User: What surface of the target, a glutathione-specific gamma-glutamylcyclotransferase from Alphaproteobacteria, does this nanobody cover?

Target: MASHTRRDDLWVFGYGSLMWRPDFPHLERQFGVVHGFHRAFCVYSHVHRGTRARPGLVLGLDIGGSCKGVAYRVRAADAENVVEYLIQREMVTRVYTPRWVTVRLGDRTVRAHTYTAAHNHVQYAGKLTPEQAADCIRNNNGRSGNNSEYLRNTVTHFEELGIDTAPLLHLERLVAGGNRDL

Starting nanobody: QVQLVESGGGSVQAGGSLRLSCAASGSISSILRMGWFRQAPGKEREGVAALIVQIGFSYYADSVKGRFTVSLDNAKNTVYLQMNSLKPEDTALYYCAASTRLVSLKLLPENFDYWGQGTQVTVSA

Computed backbone of the complex, before any changes:
């Protein structure tokens, strides 16, 4: 059984944009590894990086493997406001579901709040091949801009963070290759 | 479809304690949030406390912070409300509520999908 009281600090785990744009107060920021979940382009975007008619793709945390990301420690007094902010940020489409996970922080572990892809949601894209993902991303736009810009921004931030970019660079090549036919 | 059954209500004197229970059954795997509301005579139903089931994150109305604790027993699919330092103002019909949606932490009745029948708590001076 996991429970958090207002006297205990809250840990939050970011695997995507939260790693470089948390936009909430925190006391501590560290790299950490979650086992049992991996980061993937497994979530359709109907508004920000695509449309309902032509959905784009954004990052999600999916079952299996492992994920290097960032863990933030949030002061207990800020926890309710930060959780409210994360719900507004992450639960708008309801494709993400709240989950706490064990995060390895070097020689210690913590339990952290995060959001994983809900497999029973229409926006869960499932296991796409790189070619299928590239087809969704190519020439796709939404309210927050190009889906290819989302991918480019993600690569740039992973490079700055020292997170492996090889799969994303492969995906970028596939997206660019498809453009020459248009 | 989720069924919620409350128990544990009763009468106590001010300063006393009560523990409410809410057993959930049915399609409970889809529940994201469980919590407690209350309604005093002549007043609107108001949120008391809730938790996000998957992470055990609990939160409270200002009027009960520090006195009430919400908790979950996953093995029994039962949420509890431990009420300490009770005041006459806490007298109300207490409802268990659950939602398969999580759109805000705000304790608004329209954000909850399933409701129990209520259990009366009476706190005498």
């Amino acid at each position: 059984m996991a429970s958090h009281t207002r006297r205990d600090d809250l840990w939050v785990f970011g695997y995507g944009s939260l790693m470089w744009r948390p936009d909430f107060p925190h006391l501590e920021r560290q790299f950490g590894v979650v086992h049992g979940f991996h980061r993937a382009f497994c979530v359709y975007s109907h508004v920000h990086r695509g449309t309902r008619a032509r959905p784009g793709l954004v990052l999600g945390l999916d079952i299996g493997g492992s994920c290097k990301g960032v863990a933030y420690r949030v002061r207990a007094a800020d926890a309710e406001n930060v959780v409210e902010y994360l719900i507004q940020r992450e639960m708008v489409t309801r494709v993400y579901t709240p989950r706490w996970v064990t995060v390895r922080l070097g020689d210690r572990t913590v339990r952290a709040h995060t959001y994983t892809a809900a497999h029973n949601h229409v926006q869960y894209a499932g296991k796409l091949t790189p070619e299928q993902a590239a087809d969704c991303i190519r020439n796709n736009n939404g309210r927050s801009g190009n889906n290819s810009e989302y991918l480019r921004n993600t690569v740039t931030h992973f490079e700055e963070l020292g997170i492996d970019t090889a799969p994303l660079l492969h995906l970028e090549r596939l997206v660019a290759g498809g453009n020459r036919d248009l | 479809q989720v069924q919620l059954v409350e128990s544990g209500g009763g009468s106590v004197q001010a300063g006393g304690s009560l523990r409410l229970s809410c057993a959930a059954s049915g399609s409970i795997s889809s529940i994201l949030r469980m919590g407690w509301f209350r309604q005093a005579p002549g007043k609107e139903r108001e949120g008391v406390a809730a938790l996000i089931v998957q992470i055990g994150f609990s939160y409270y109305a200002d009027s009960v912070k520090g006195r009430f604790t919400v908790s979950l027993d996953n093995a029994k699919n039962t949420v509890y409300l431990q009420m300490n330092s009770l005041k006459p103002e806490d007298t109300a019909l207490y409802y268990c509520a659950a939602s398969t949606r999580l759109v805000s932490l705000k304790l608004l009745p329209e954000n909850f999908d399933y409701w129990g029948q209520g259990t009366q708590v009476t706190v005498s001076a």

Model: It covers a helix running from Ala79 to Gln88, a loop carrying Met91 and Arg94, and strand residues Thr97 to Trp100 and His113. Numbering is sequential along each chain, not by an antibody scheme. All structures and binding changes here are computed, not measured.

User: Taking the best design so far as the parent each time, does the L102M, L105I variant bind less well?

Model: Yes, it is predicted to bind less well. In CDR3, Leu102 rests against the target's Ile87, Met91 and Pro98, whereas methionine keeps only Ile87. Ile105 stays on the helix but misses Ile87, so reduced hydrophobic packing may be responsible.

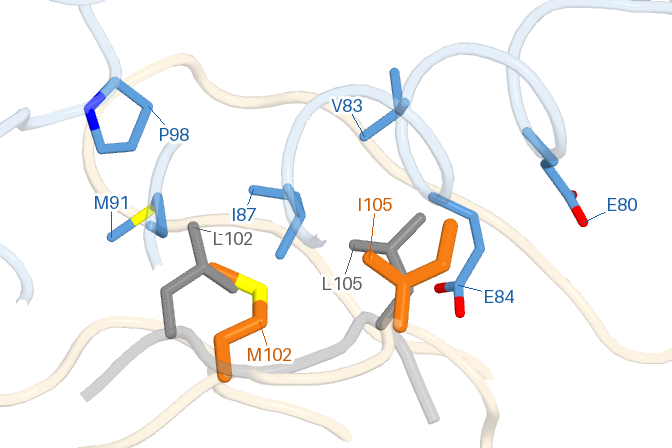
L102M and L105I near Glu84, Ile87, Met91 and Pro98, with old side chains gray, new ones orange and target residues blue. Here and below, any dashes link polar atoms that lie close in one sampled model; the text goes by what most predictions agree on, which may be fewer bonds.

User: With F57T, would the complex be more or less stable?

Model: Much less stable, by prediction. Phe57 in CDR2 lies against the target's Ala79, Glu80 and Val83. With threonine, no reliable binding arrangement emerges, probably because a small polar side chain cannot cover that patch.

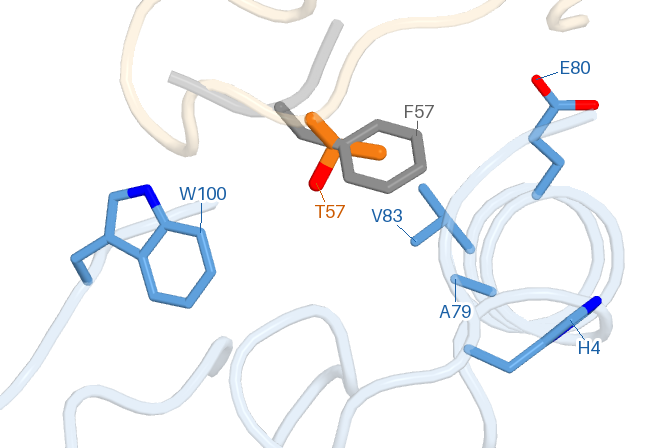
F57T beside the target's Ala79, Glu80 and Val83.

User: Is binding gained or reduced with L32E and L102M?

Model: Reduced, in the model. Leu32 in CDR1 only grazes the target, while glutamate forms a salt bridge with its Arg94. Met102 loses the target's Pro98, and the new charge pair apparently does not compensate.

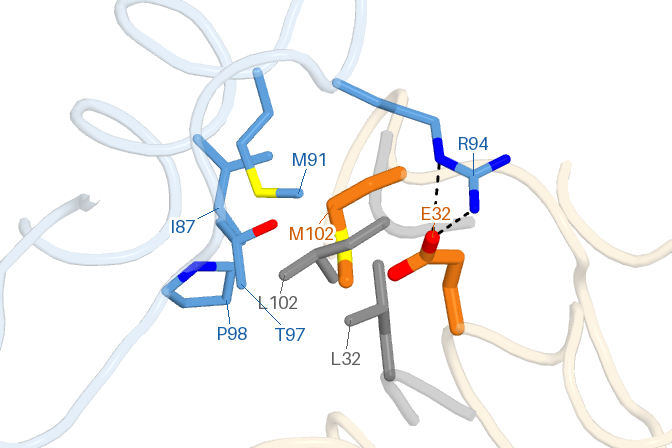
L32E and L102M near the target's Ile87, Met91, Arg94 and Pro98.

User: Assume I55T, G56A, S58I and Y59D are introduced. Is binding predicted to drop?

Model: Yes, sharply, and the nanobody has no dependable placement. In the parent's CDR2, Ile55 meets the target's Arg99, Trp100 and His113, and Tyr59 meets Glu80. Threonine offers less hydrophobic surface and aspartate could repel Glu80, but neither effect is isolated.

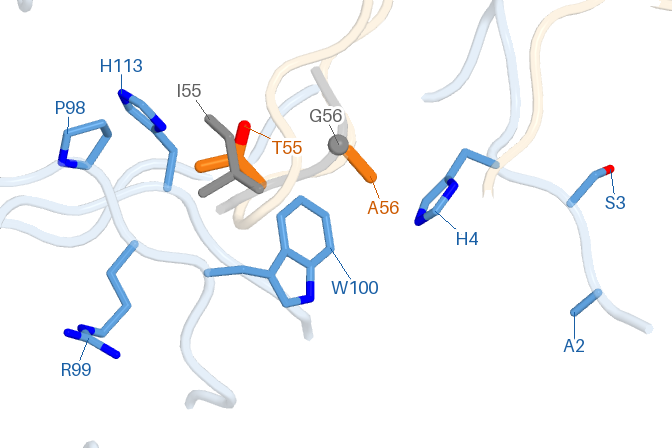
I55T and G56A with the target's His4, Arg99, Trp100 and His113.

User: Does the Q54L, S58L, Y59P, L105A design bind less well than the parent?

Model: Yes, far less well in the prediction, with no trustworthy complex to inspect. The binder's Gln54 and Ser58 make only glancing contact, but Tyr59 and Leu105 lean on the target helix. Shrinking both plausibly removes that support, and proline may distort CDR2.

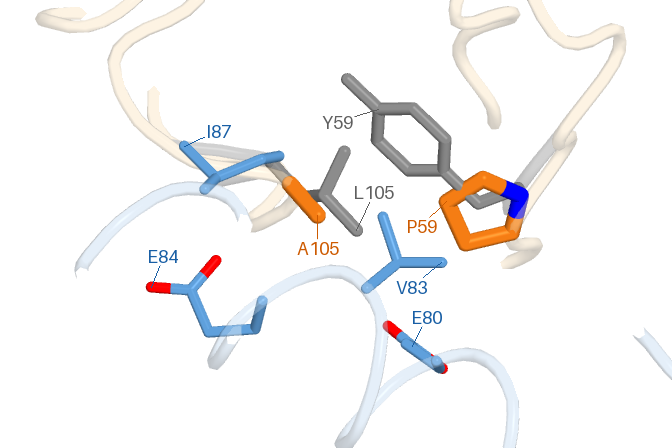
Y59P and L105A beside the target's Glu80, Val83, Glu84 and Ile87.

User: What would G56I, F57L, V103T and S104Y do to the complex's stability?

Model: It is expected to fall greatly, and the binding geometry becomes uncertain. The binder gives up the Phe57 ring and Ser104, which hydrogen-bonds to the target's Glu84. Either could matter, as could the added bulk at position 56.

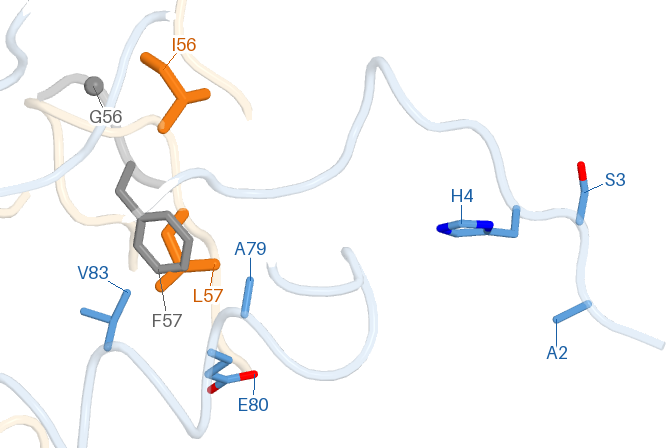
G56I and F57L near the target's His4, Ala79, Glu80 and Val83.

User: Is binding gained or reduced with I31L?

Model: Predicted binding is reduced. Neither side chain at this CDR1 position touches the target consistently, so the contacts offer no explanation.

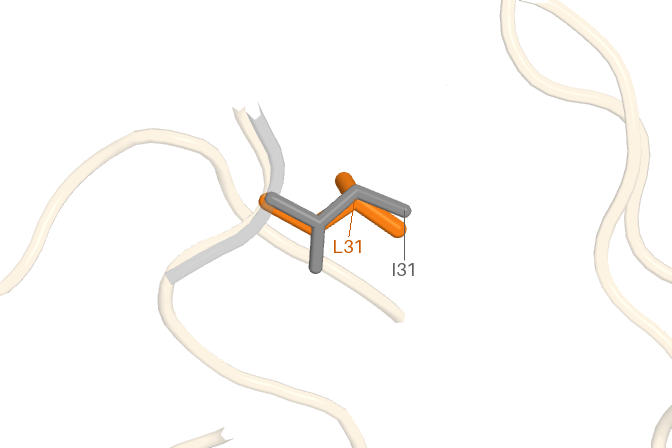
I31L, with no target residue close enough to draw.

User: Suppose S104G goes in. Should binding drop?

Model: Yes, it is predicted to drop. Glycine lacks the hydroxyl that bonds to the target's Glu84, and the salt bridge from framework Lys65 to the target's Glu80 also disappears. New contacts elsewhere seem insufficient to offset this.

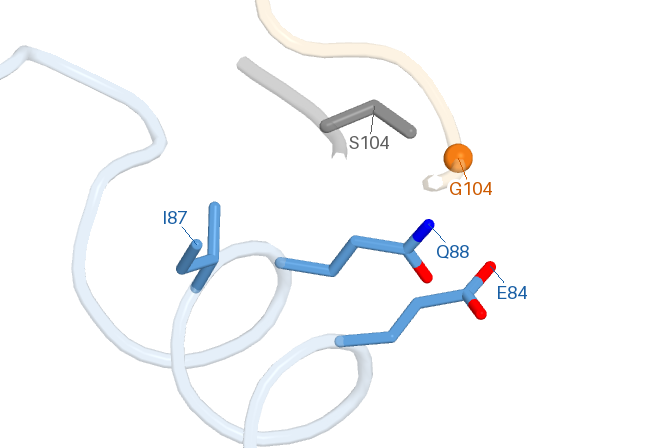
S104G beside the target's Glu84, Ile87 and Gln88.

User: Does a design with L32E, S58G, L102M and L105I bind less well than the parent?

Model: No, it is predicted to bind far better, and becomes the parent. Glu32 has no steady contact here, and Met102 and Ile105 touch fewer residues than the leucines did. However, the backbone of framework Tyr60 now hydrogen-bonds to the target's Glu80, and the binder's Ile55 trades His113 for Pro98. Glycine at 58 may let CDR2 settle differently. It is the only substitution absent from the earlier designs, but without a test on its own, the credit belongs to the combination.

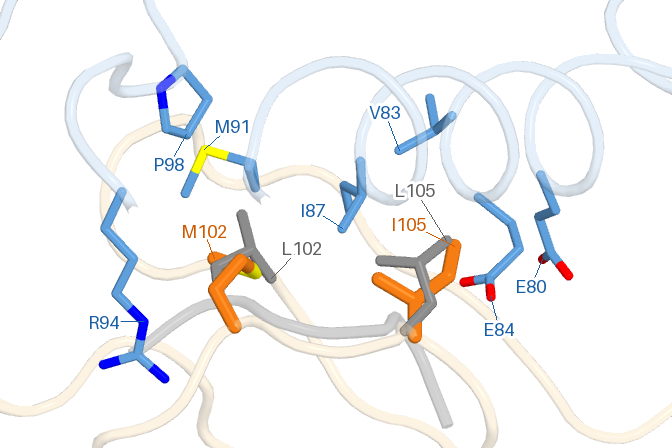
L102M and L105I with the target's Val83, Glu84, Ile87 and Met91.

User: Would I55E, F57Y, T100Y and S104G make the complex more or less stable?

Model: Far less stable, as computed, with no convincing fit. A charge replaces the binder's Ile55, which packs along the target's Pro98 to Trp100, and the Ser104 hydroxyl goes again. Both are plausible causes, though the tyrosines may contribute.

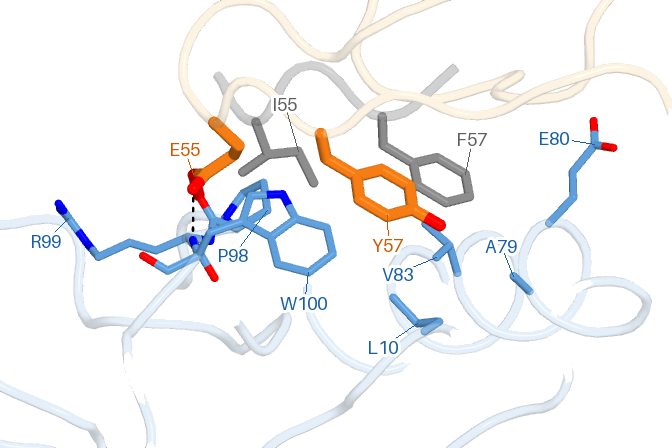
I55E and F57Y near the target's Ala79, Val83, Pro98 and Trp100.

User: Is binding gained or reduced with T100D?

Model: The prediction is reduced binding. Like threonine, aspartate at this CDR3 position only brushes the target's Arg94, forming no salt bridge. The contacts leave the loss unexplained.

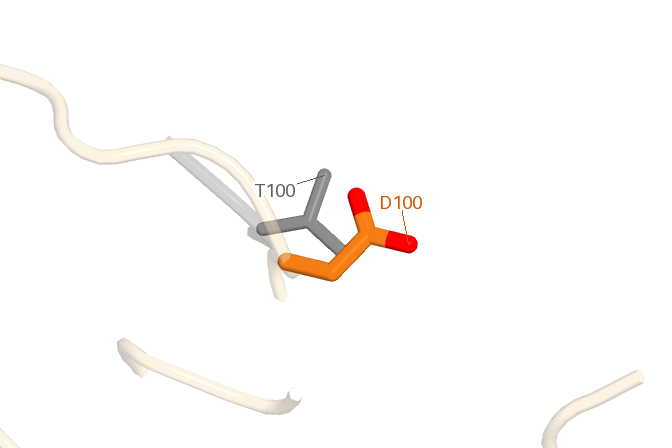
T100D, with no target residue near enough to show.

User: Assume Y59W and S104A are made. Is binding expected to drop?

Model: Yes, it is. Trp59 hydrogen-bonds to the target's Glu80 backbone and reaches Val83 and Ile87. But Ala104 cannot bond to Glu84, and the binder's Ile105 loses much of its hold on the helix, perhaps crowded by the larger ring.

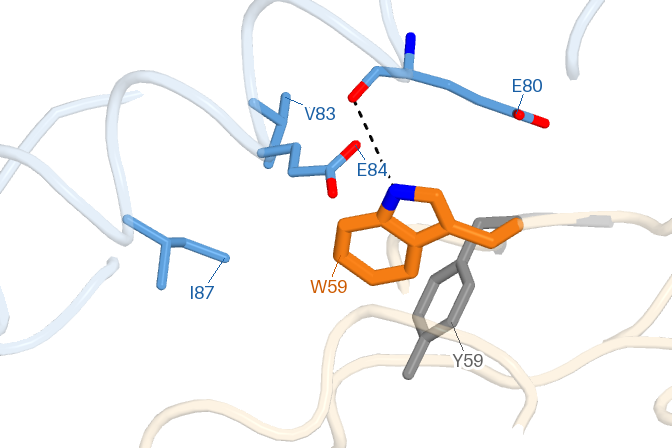
Y59W beside the target's Glu80, Val83, Glu84 and Ile87.

User: Does the G56E, L108R variant bind less well than the parent?

Model: No, its predicted binding is better, so both substitutions are carried forward. Neither position 56 in CDR2 nor 108 in CDR3 contacts the target steadily, before or after, so the reason is unclear.

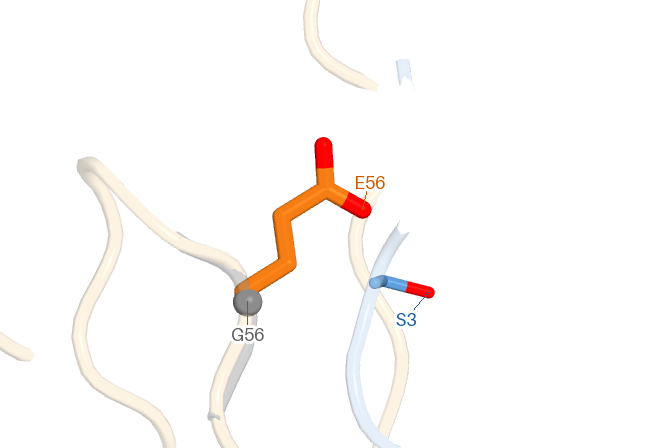
G56E near the target's Ser3.

User: With I55Q and V103N, is the complex more or less stable?

Model: Much less stable in the model. Asn103 keeps valine's backbone bond to the target's Gln88, and Gln55 adds hydrogen bonds to the target's His113 and Arg99 backbone. Yet the binder's Gln54 loses its bonds to Thr97 and Pro98. Polar groups must shed water to bind, so the new bonds may not repay their cost.

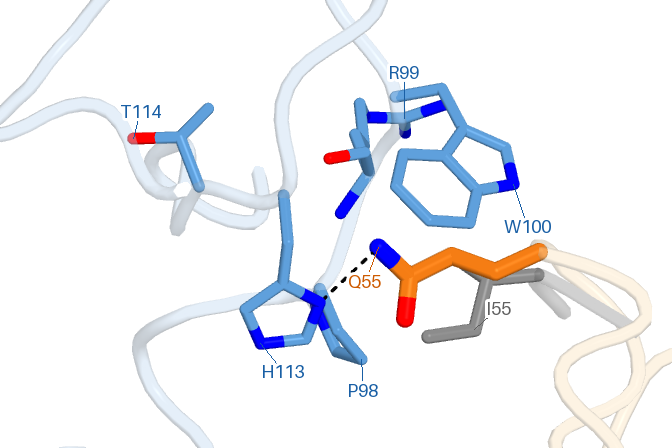
I55Q among the target's Pro98, Arg99, Trp100 and His113.

User: Is binding gained or reduced with R33L?

Model: Gained, by prediction, making this the parent. Neither residue at this CDR1 position holds a target contact, but CDR3 contacts shift: Met102 replaces Thr100 in making a backbone bond to the target's Arg94. The binder's Arg101 also packs against Arg94, despite their like charges. The benefit is probably indirect, through loop shape or reduced positive charge.

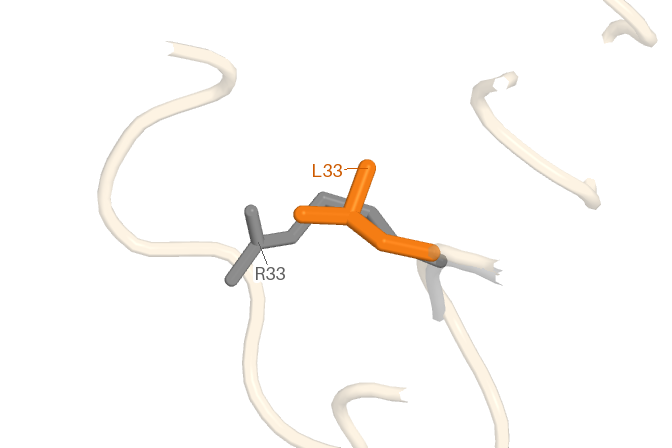
R33L, with no target residue within drawing range.

User: If I55M and R101Q are introduced, is binding predicted to drop?

Model: Yes, it is. Gln101 still touches the target's Arg94 without the like-charge pairing, while Met55 exchanges the target's Arg99 for His113. Flexible methionine may fit the strand less snugly, but the substitutions cannot be judged separately.

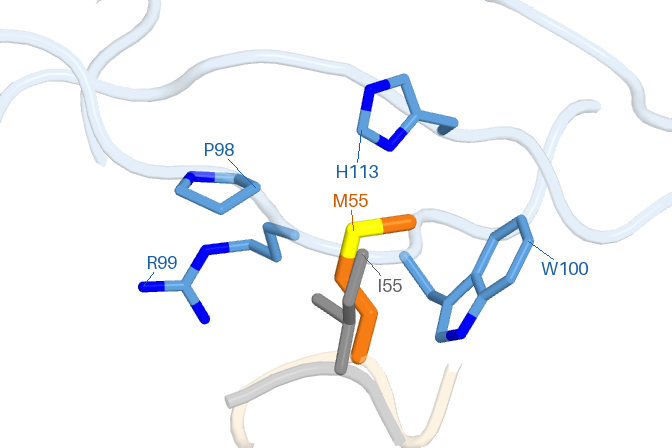
I55M beside the target's Pro98, Arg99, Trp100 and His113.

User: Does the E32D, Y59L, M102Q, S104T design bind less well than the parent?

Model: Yes, far less well, as modelled. Asp32 preserves the parent's salt bridge to the target's Arg94, Leu59 still meets Glu80, and Thr104 still bonds to Glu84. Polar Gln102, however, loses Met91 and the backbone bond to Arg94, and the binder's Lys65 no longer pairs with Glu80. These losses probably contribute.

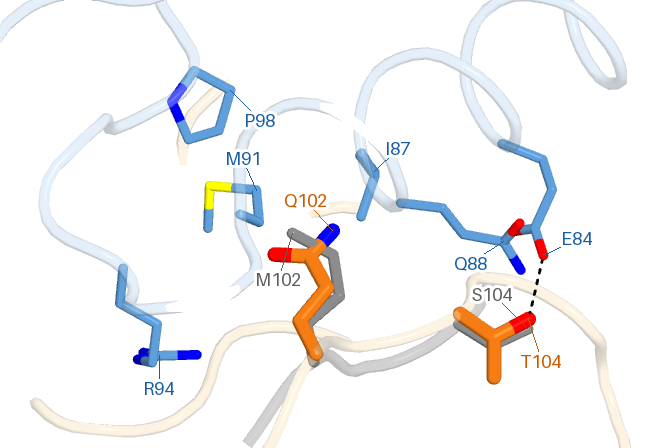
M102Q and S104T near the target's Glu84, Ile87, Met91 and Arg94.

User: Which design is best overall?

Model: The one carrying L32E, R33L, G56E, S58G, L102M, L105I and L108R. It is predicted to bind far better than the start, with a confidently modelled interface.

Final nanobody: QVQLVESGGGSVQAGGSLRLSCAASGSISSIELMGWFRQAPGKEREGVAALIVQIEFGYYADSVKGRFTVSLDNAKNTVYLQMNSLKPEDTALYYCAASTRMVSIKLRPENFDYWGQGTQVTVSA

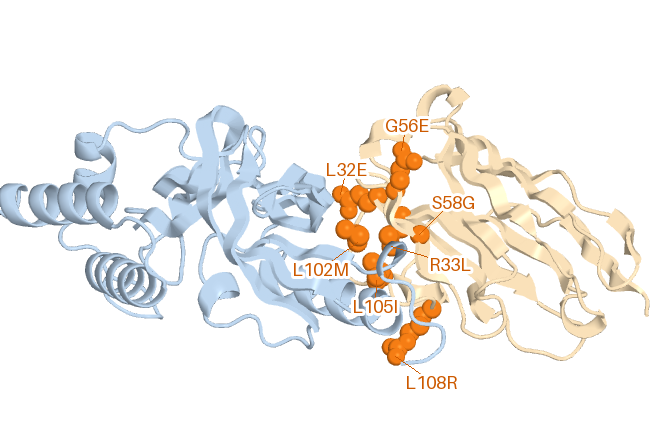
The final complex, with the target pale blue, the binder pale orange and side chains that differ from the start as orange spheres.

User: What does this target want from a binder?

Model: The predictions favor hydrophobic side chains on its helix and strand: Phe57 against the target's Ala79, Val83 and Trp100, Ile55 along Pro98 to Trp100, Met102 on Ile87 and Met91, and Ile105 on Val83. The last two succeed only in company with other substitutions, including S58G.

Polar partners surround this core. The binder's Ser104 bonds to Glu84, Lys65 and the Tyr60 backbone engage Glu80, Glu32 pairs with Arg94, and Gln54 bonds to Thr97 and Pro98. Leu33 also helps, as does Glu56 together with Arg108, without steady contact.

The predictions argue against a small polar residue at 57 and against removing the hydroxyl at 104. Every design replacing Ile55 or Tyr59 also fares worse, though always with other changes present. Above all, they discourage adding a hydrogen bond or salt bridge at the expense of existing contacts.